Sequential mutation of a two-helix minibinder against a Fusobacterium sugar epimerase/dehydratase

The site studied here poses a mixed chemical problem. Four lysines (K14, K39, K42 and K43) give it a strong positive charge, yet between and beside them lie greasy and aromatic side chains: Y11, F38 and F44 on one side, M100, M104 and M105 on the other. A binder must therefore answer charge and bury nonpolar surface within the same small footprint. The target was a nucleoside-diphosphate sugar epimerase/dehydratase from Fusobacterium, of which the sequence used may be a single domain. Enzymes of this family act on sugars linked to nucleotides.

The target sequence was: MKNILIIGAGYAGKAVAAGIIEDKIQYNVAGFLDNDDFKVGKKFLGIEVKDKSTNLEKFLKSNKVDICVIASISISKQDLEKLIKILNLNKIEIKIIPNMSQLMMSKNFFLQVKDFEIEDLLGREVV

The starting binder, a minibinder of 65 residues, was: SEEEIERALRRFAREYKRIARTYWREADRIERSGKGEEEKARLGLENYRRDSEEAVKLLKRILRQ

Predicted complex (target, then binder):
């Protein structure tokens, strides 16, 4: 069973988690990371917000992660590049949500997530 | 246009933060309630449905502008 980490516990991240839970498929959600201190320690449908996103590297030392879904619309290009660098050094598969409107309207979002290459991520602007 | 969509998504992200705080406050209350796991799951789904309804209302308001 693959372990999924979700970066961002906003609307998009909750939708991803809900879709995985509903599908009862081959993934275990290891948790969320979100830079909003208010959320840390709280749970979405049993899934905990484990730490701030800035602590990704620390989280990976203690937790096995196979796939990371980056579900934050508001992340800066600079912060996104930092996360991607850390994830690549740890050989973690990266998924980024390219159409947030579609995510907001669909429970089946996870089935529509695209695989990425690093060059795709370099072209992304902060939303 | 793509610029309008991106602007709408950025505005949504900013304004959704307030709706989201209501969600997380209630989620914490449910978790600390002492209720059984089945009842907490039911309340959690209801909380998420309300959050989703408010998010859709917000997005519709933004897109009308």
């Amino acid at each position: 069973m693959k372990n999924i980490l979700i970066i961002g516990a906003g609307y998009a991240g909750k939708a991803v988690a809900a879709g995985i839970i509903e599908d009862k498929i081959q993934y275990n959600v290891a948790g969320f990371l979100d830079n909003d201190d208010f959320k840390v320690g709280k749970k979405f449908l049993g899934i905990e917000v484990k730490d701030k996103s800035t602590n990704l590297e620390k989280f990976l030392k203690s937790n096995k992660v196979d796939i990371c879904v980056i579900a934050s619309i508001s992340i800066s290009k600079q912060d996104l590049e930092k996360l991607i660098k850390i994830l690549n050094l740890n050989k973690i598969e990266i998924k980024i949500i390219p159409n947030m409107s579609q995510l907001m309207m669909s429970k089946n979002f996870f089935l529509q997530v695209k695989d990425f290459e690093i060059e795709d991520l370099l072209g992304r602007e902060v939303v | 246009s793509e610029e309008e969509i991106e602007r709408a998504l950025r505005r949504f992200a900013r304004e959704y933060k307030r709706i989201a705080r209501t969600y997380w406050r209630e989620a914490d209350r449910i978790e600390r309630s002492g209720k059984g796991e089945e009842e907490k799951a039911r309340l959690g789904l209801e909380n998420y449905r309300r959050d989703s309804e408010e998010a859709v209302k917000l997005l519709k308001r933004i897109l009308r502008q």

Its first helix supplied most of the modelled interface. W24 lay across A9, F38, the lysines K39, K42 and K43, F44 and V49, while L9 and F12 reached the methionines. The second helix added Y48, against A18 and F44, and D51, paired with K14. Mutations were tried in turn on the best design so far, called the reference. Everything reported is computational: the structures were predicted, and each outcome was decided by a model's score for the interface, not by an assay.

Trial 1 combined E6L/R21Y in the first helix. E6 had no steady contact with the target, whereas R21 formed a salt bridge with target D36 and lay against F38. Computed binding went down sharply, and the reference was kept. The model gave no reliable placement for the variant, so its new contacts cannot be read. Losing the positive charge opposite D36 is a likely contributor, but the two mutations were not separated.

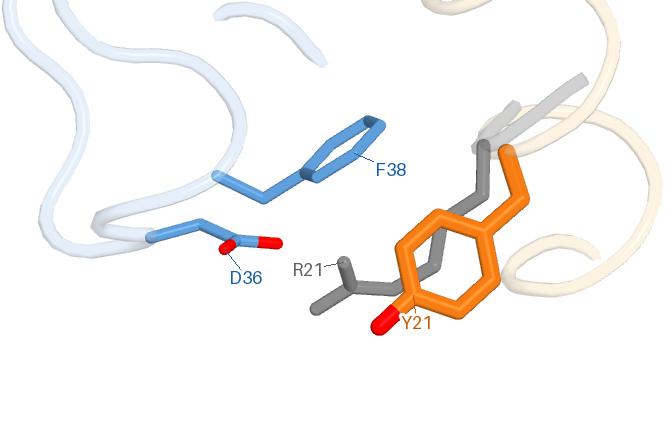
Close-up of R21Y near target D36 and F38, with the old side chain in gray, the new one in orange and the target's residues in blue. Here and below, any dashes link polar atoms that lie close in one sampled model; a bond that most other predictions lack is treated as absent in the text.

Trial 2 made the single mutation F12->L. F12 sat in the first helix against target Y11 and M104. The variant was predicted to bind far more weakly and was dropped. Again no trustworthy pose emerged. Leucine is nonpolar too, so the loss probably reflects the smaller, non-aromatic side chain rather than a change in polarity.

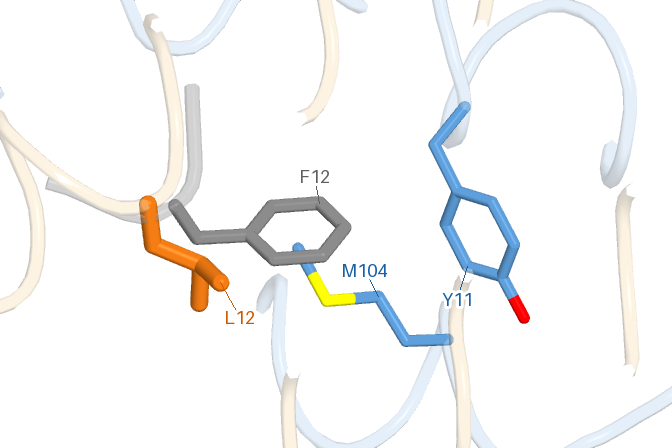
Close-up of F12L, laid onto the earlier design's pose, with target Y11 and M104.

Trial 3 paired L9->Y with R21->I. L9, near the start of the first helix, packed against target M100 and M104; R21 held its salt bridge with D36 and its contact with F38. The predicted effect was strongly negative, and the reference did not change. The complex was not modelled with confidence. Isoleucine, like the tyrosine tried earlier at position 21, cannot offer a positive charge to D36, although L9Y may have carried some of the cost.

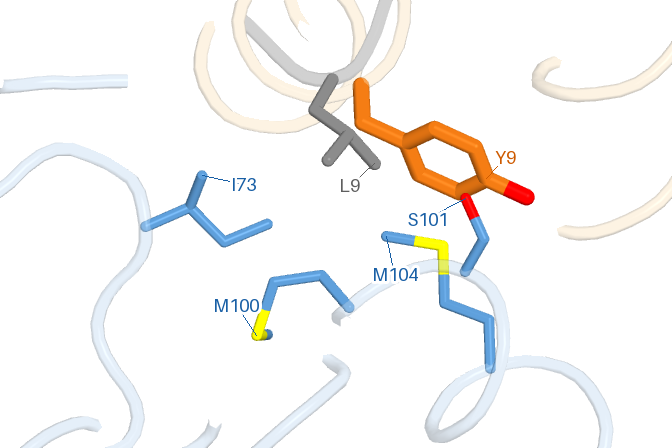
Close-up of L9Y, laid onto the earlier design's pose, with target M100, M104 and neighboring residues.

Trial 4 tested L9T/E31F. The first mutation replaced the leucine facing M100 and M104; the second replaced an acid that formed a salt bridge with target K43. Computed binding fell by a large margin, so neither mutation was carried forward. No dependable contacts could be assigned. Threonine is smaller and more polar than leucine, and phenylalanine has no charge for K43; either change could have hurt, and the trial does not say which did.

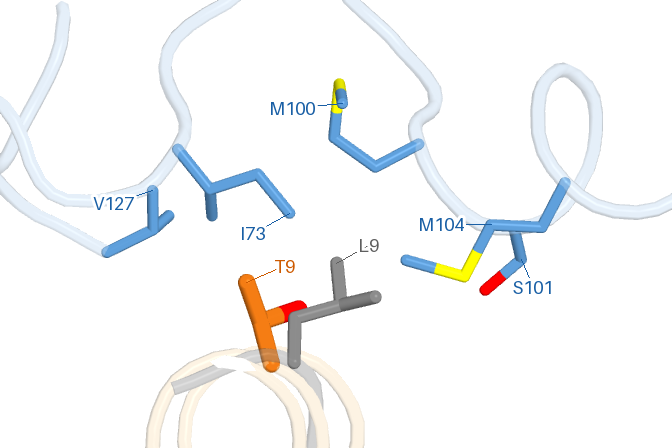
Close-up of L9T, laid onto the earlier design's pose, with target M100, M104 and neighboring residues.

Trial 5 changed D28->S. D28 lay further along the first helix, against target K42. The variant was predicted to bind much more weakly, and the aspartate was retained. The model did not settle on a binding pose. The likely reason is electrostatic: serine is polar but uncharged, so it gives up the attraction to the lysine.

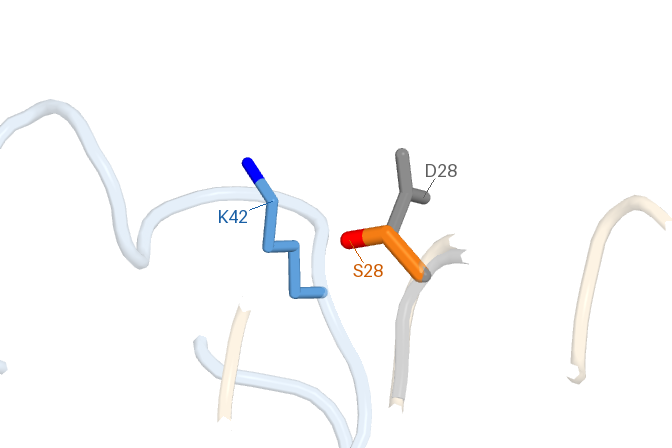
Close-up of D28S, laid onto the earlier design's pose, with target K42.

Trial 6 made Y16->T. Y16, in the middle of the first helix, rested on target G10 and Y11 and hydrogen-bonded to K14. The predicted effect was negative and large, leaving the reference in place. No confident arrangement was found for the variant. Threonine keeps a hydroxyl group but lacks the aromatic ring and the length of tyrosine, which probably left this part of the site poorly filled.

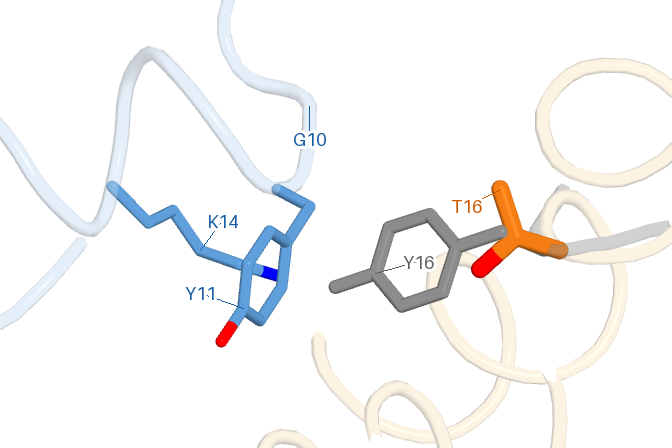
Close-up of Y16T, laid onto the earlier design's pose, with target G10, Y11 and K14.

Trial 7 turned to the second helix with V56->Q. V56 had no steady contact with the target, although A55 beside it touched Y11. Computed binding went up, and V56Q was carried into the reference. The new glutamine made only a marginal contact with target Y11. That is too little to explain the gain, whose cause remains open.

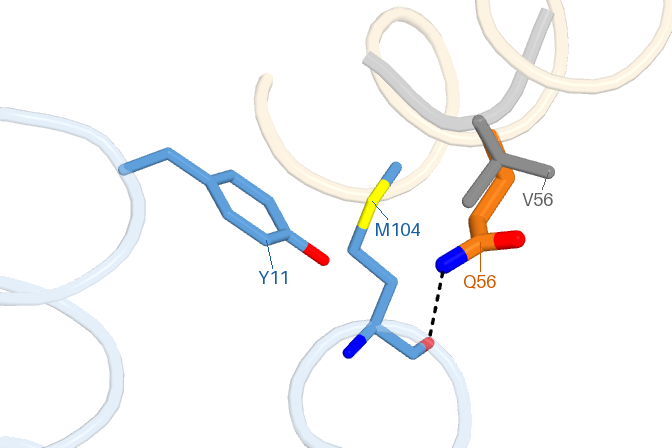
Close-up of V56Q with target Y11 and M104.

Trial 8 combined Y23S/E31K on the new reference. Y23 packed against target K14 and F44, and E31 both touched K43 and formed a salt bridge with it. The pair was predicted to bind far more weakly and was rejected. No firm pose was available for comparison. E31K would set one positive charge against another, while Y23S would remove an aromatic surface; the shares of the two cannot be told apart.

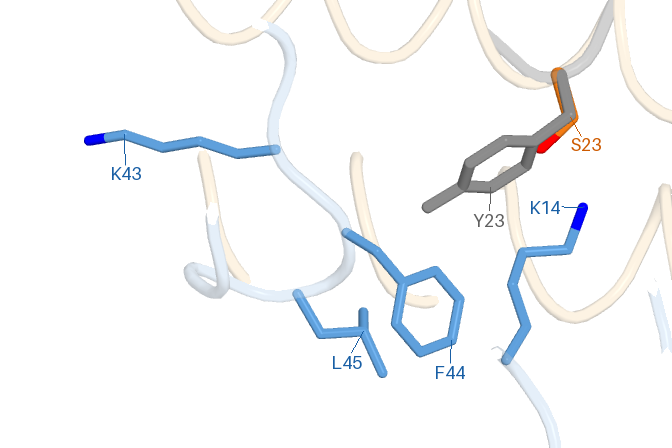
Close-up of Y23S, laid onto the earlier design's pose, with target K14, F44 and neighboring residues.

Trial 9 replaced the central tryptophan, W24->T. As in the starting design, W24 covered A9, F38, K39, K42, K43, F44 and V49 of the target. Computed binding dropped steeply, and the tryptophan stayed. The model could not place the variant reliably. Threonine is simply too small to cover so broad a patch, which is the probable reason.

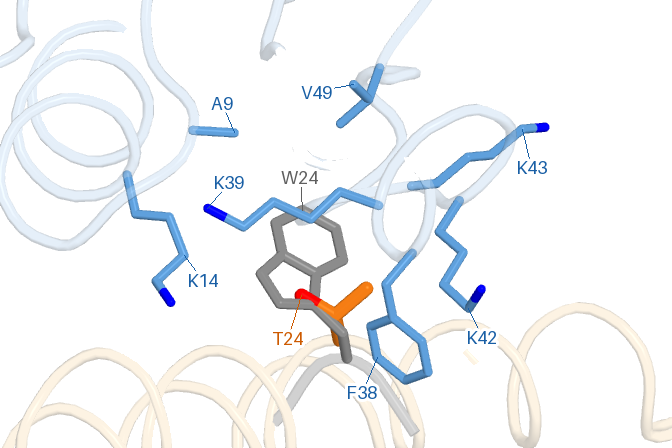
Close-up of W24T, laid onto the earlier design's pose, with target F38, K39, K42, K43 and neighboring residues.

Trial 10 returned to the same position with W24->N, again removing the side chain that spanned the lysines, F38 and F44. The predicted effect was once more strongly negative, and the reference stood. This variant, too, lacked a confident pose. Asparagine can form hydrogen bonds, but it is small and not aromatic, so its polarity apparently did not make up for the lost surface.

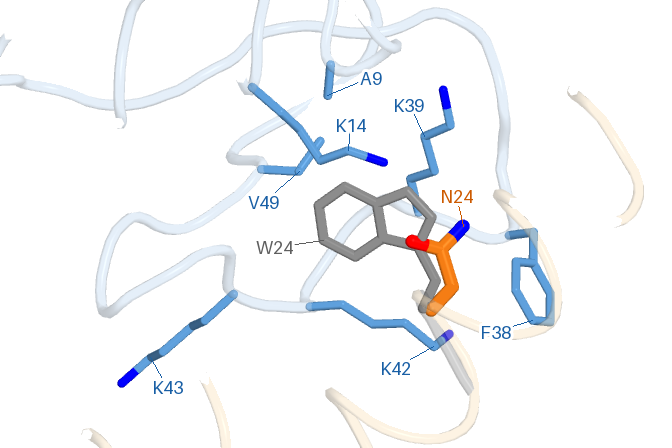
Close-up of W24N, laid onto the earlier design's pose, with target F38, K39, K42, K43 and neighboring residues.

Trial 11 introduced A20->D. A20 faced the site from the first helix but had no steady contact with the target. The variant was predicted to bind more tightly and became the reference. D20 formed salt bridges with target K14 and K39, a natural match of charge. W24 also gained a hydrogen bond to the backbone of A9 and a contact with K14, while F12 lost its contact with M104.

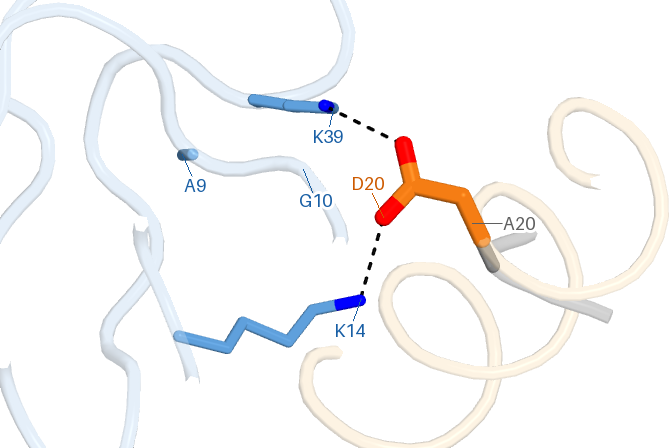
Close-up of A20D with target K14, K39 and neighboring residues.

Trial 12 joined D20N/W24S. In the reference, D20 bridged K14 and K39, and W24 combined its wide packing with the hydrogen bond to A9. Computed binding collapsed, and both original residues were kept. The variant had no well-defined pose. Asparagine is close to aspartate in size but uncharged, and serine lacks the tryptophan's surface; the trial alone cannot divide the loss between them.

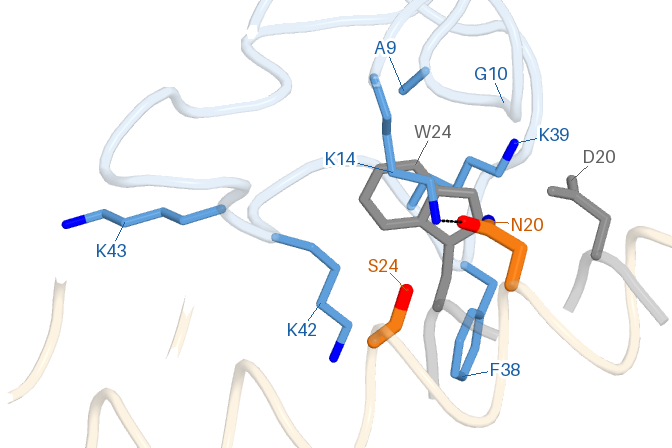
Close-up of W24S and D20N with target K14, K39 and neighboring residues.

Trial 13 mutated the second helix, G44T/Y48W. G44 made a slight contact with target L45, and Y48 packed against K14, A18 and F44. The variant was predicted to bind more weakly, though the drop was less severe than in many earlier trials, and it was not adopted. T44 now packed against target L45, and W48 added Y11 and A15 to its contacts. The binder's own L45 lost its contact with target L45, but the contacts as a whole do not explain the decline.

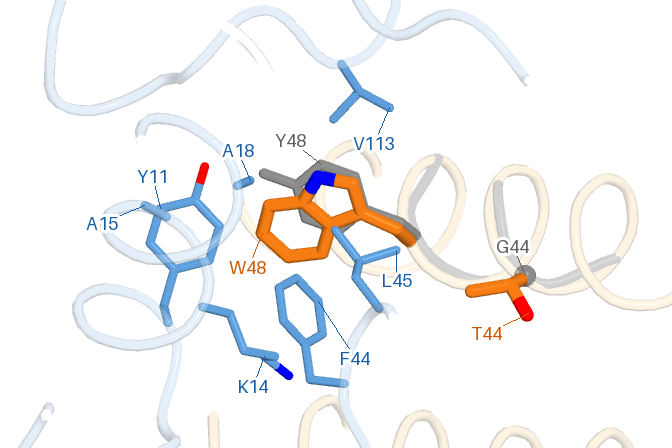
Close-up of Y48W and G44T, with the old binder laid onto the new pose, near target K14, A18, F44, L45 and neighboring residues.

Trial 14 tested W24S/K60R. W24 was still the broadest contact in the reference, whereas K60, near the end of the second helix, had no steady contact. Computed binding went down plainly, and the reference was unchanged. This time a pose could be read: S24 touched only K39, and R60 touched nothing steadily. New contacts from I5 to S101, A27 to F44 and E31 to K43 did not compensate. The lost tryptophan surface is the likelier cause, though K60R was not tested alone.

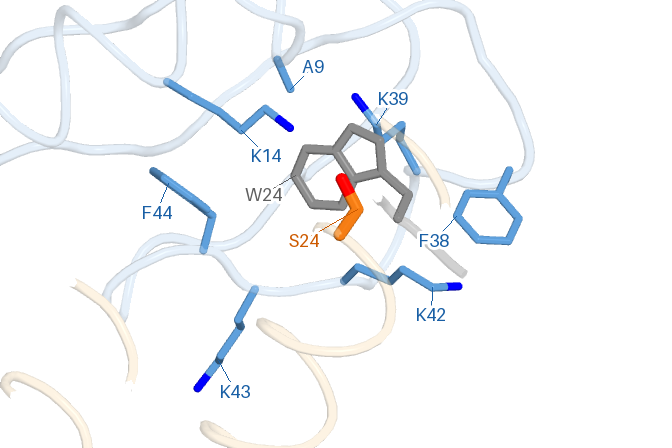
Close-up of W24S with target A9, K14, F38, K39 and neighboring residues.

Trial 15 made F12->K. In the reference F12 packed against target Y11 and I73. The variant was predicted to bind far more weakly and was discarded. K12 made no steady contact, and Y16 lost G10, Y11 and its hydrogen bond to K14, gaining only M104. A charged side chain suits this nonpolar spot poorly, and the lysine may also have been repelled by the positive charge nearby.

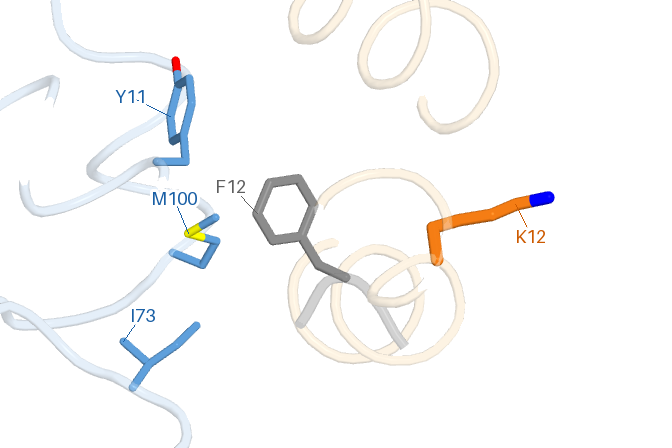
Close-up of F12K with target Y11, I73 and M100.

Trial 16 combined D28E/L59Y. D28 lay against K42, while L59, on the second helix, packed against M100 and M104. Computed binding went up, and both mutations entered the reference. E28 kept its contact with K42 and now formed a salt bridge with it. Y59 hydrogen-bonded to S101 and packed against S101, M104 and M105. F12 regained M104, and K60 reached M105. Both new side chains suit their surroundings, but their separate effects are unknown.

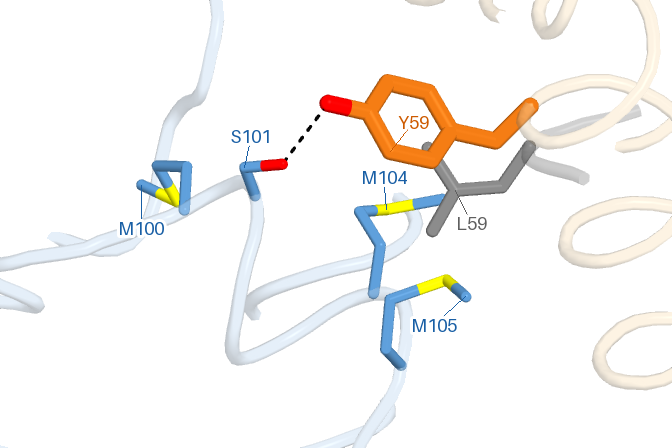
Close-up of L59Y with target M100, S101, M104 and M105.

The best design was therefore the starting binder with A20D, D28E, V56Q and L59Y. It was predicted to bind far more tightly than the start, with a confidently modelled interface.

Its sequence was: SEEEIERALRRFAREYKRIDRTYWREAERIERSGKGEEEKARLGLENYRRDSEEAQKLYKRILRQ

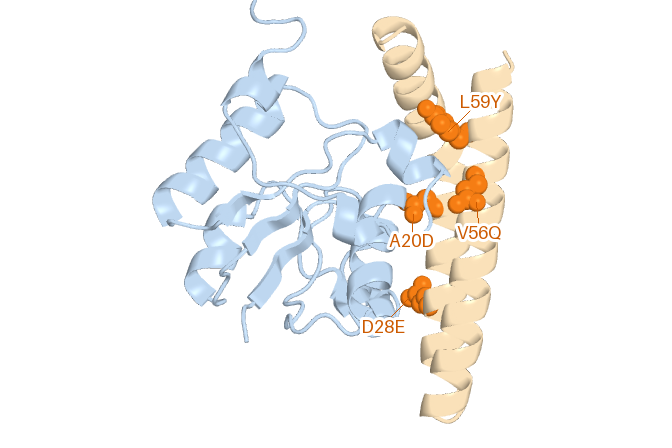
The whole final complex, with the target in pale blue, the binder in pale orange and the side chains that differ from the start shown as orange spheres.

Taken together, the predictions favor a binder that sets a large aromatic residue at the center of this site and acids around it. Position 24 calls for tryptophan; threonine, asparagine and serine all fared worse there, the last only in combinations. Position 12 favors phenylalanine over leucine or lysine, and position 16 favors tyrosine over threonine. Near the lysines, acids are preferred: aspartate at 20 for K14 and K39, and aspartate or glutamate, not serine, at 28 for K42. An acid at 31 and an arginine at 21, facing D36, also appear worth keeping, as do leucine at 9 and tyrosine at 23, but these were changed only alongside other residues. On the second helix, tyrosine at 59 offers both polar and nonpolar contact near S101 and the methionines, though its gain came together with D28E. Glutamine at 56 helped for reasons the contacts do not show, and a larger ring at 48 brought no gain when paired with G44T. What the predictions warn against most clearly is trimming the central aromatic residues or removing negative charge that faces a lysine.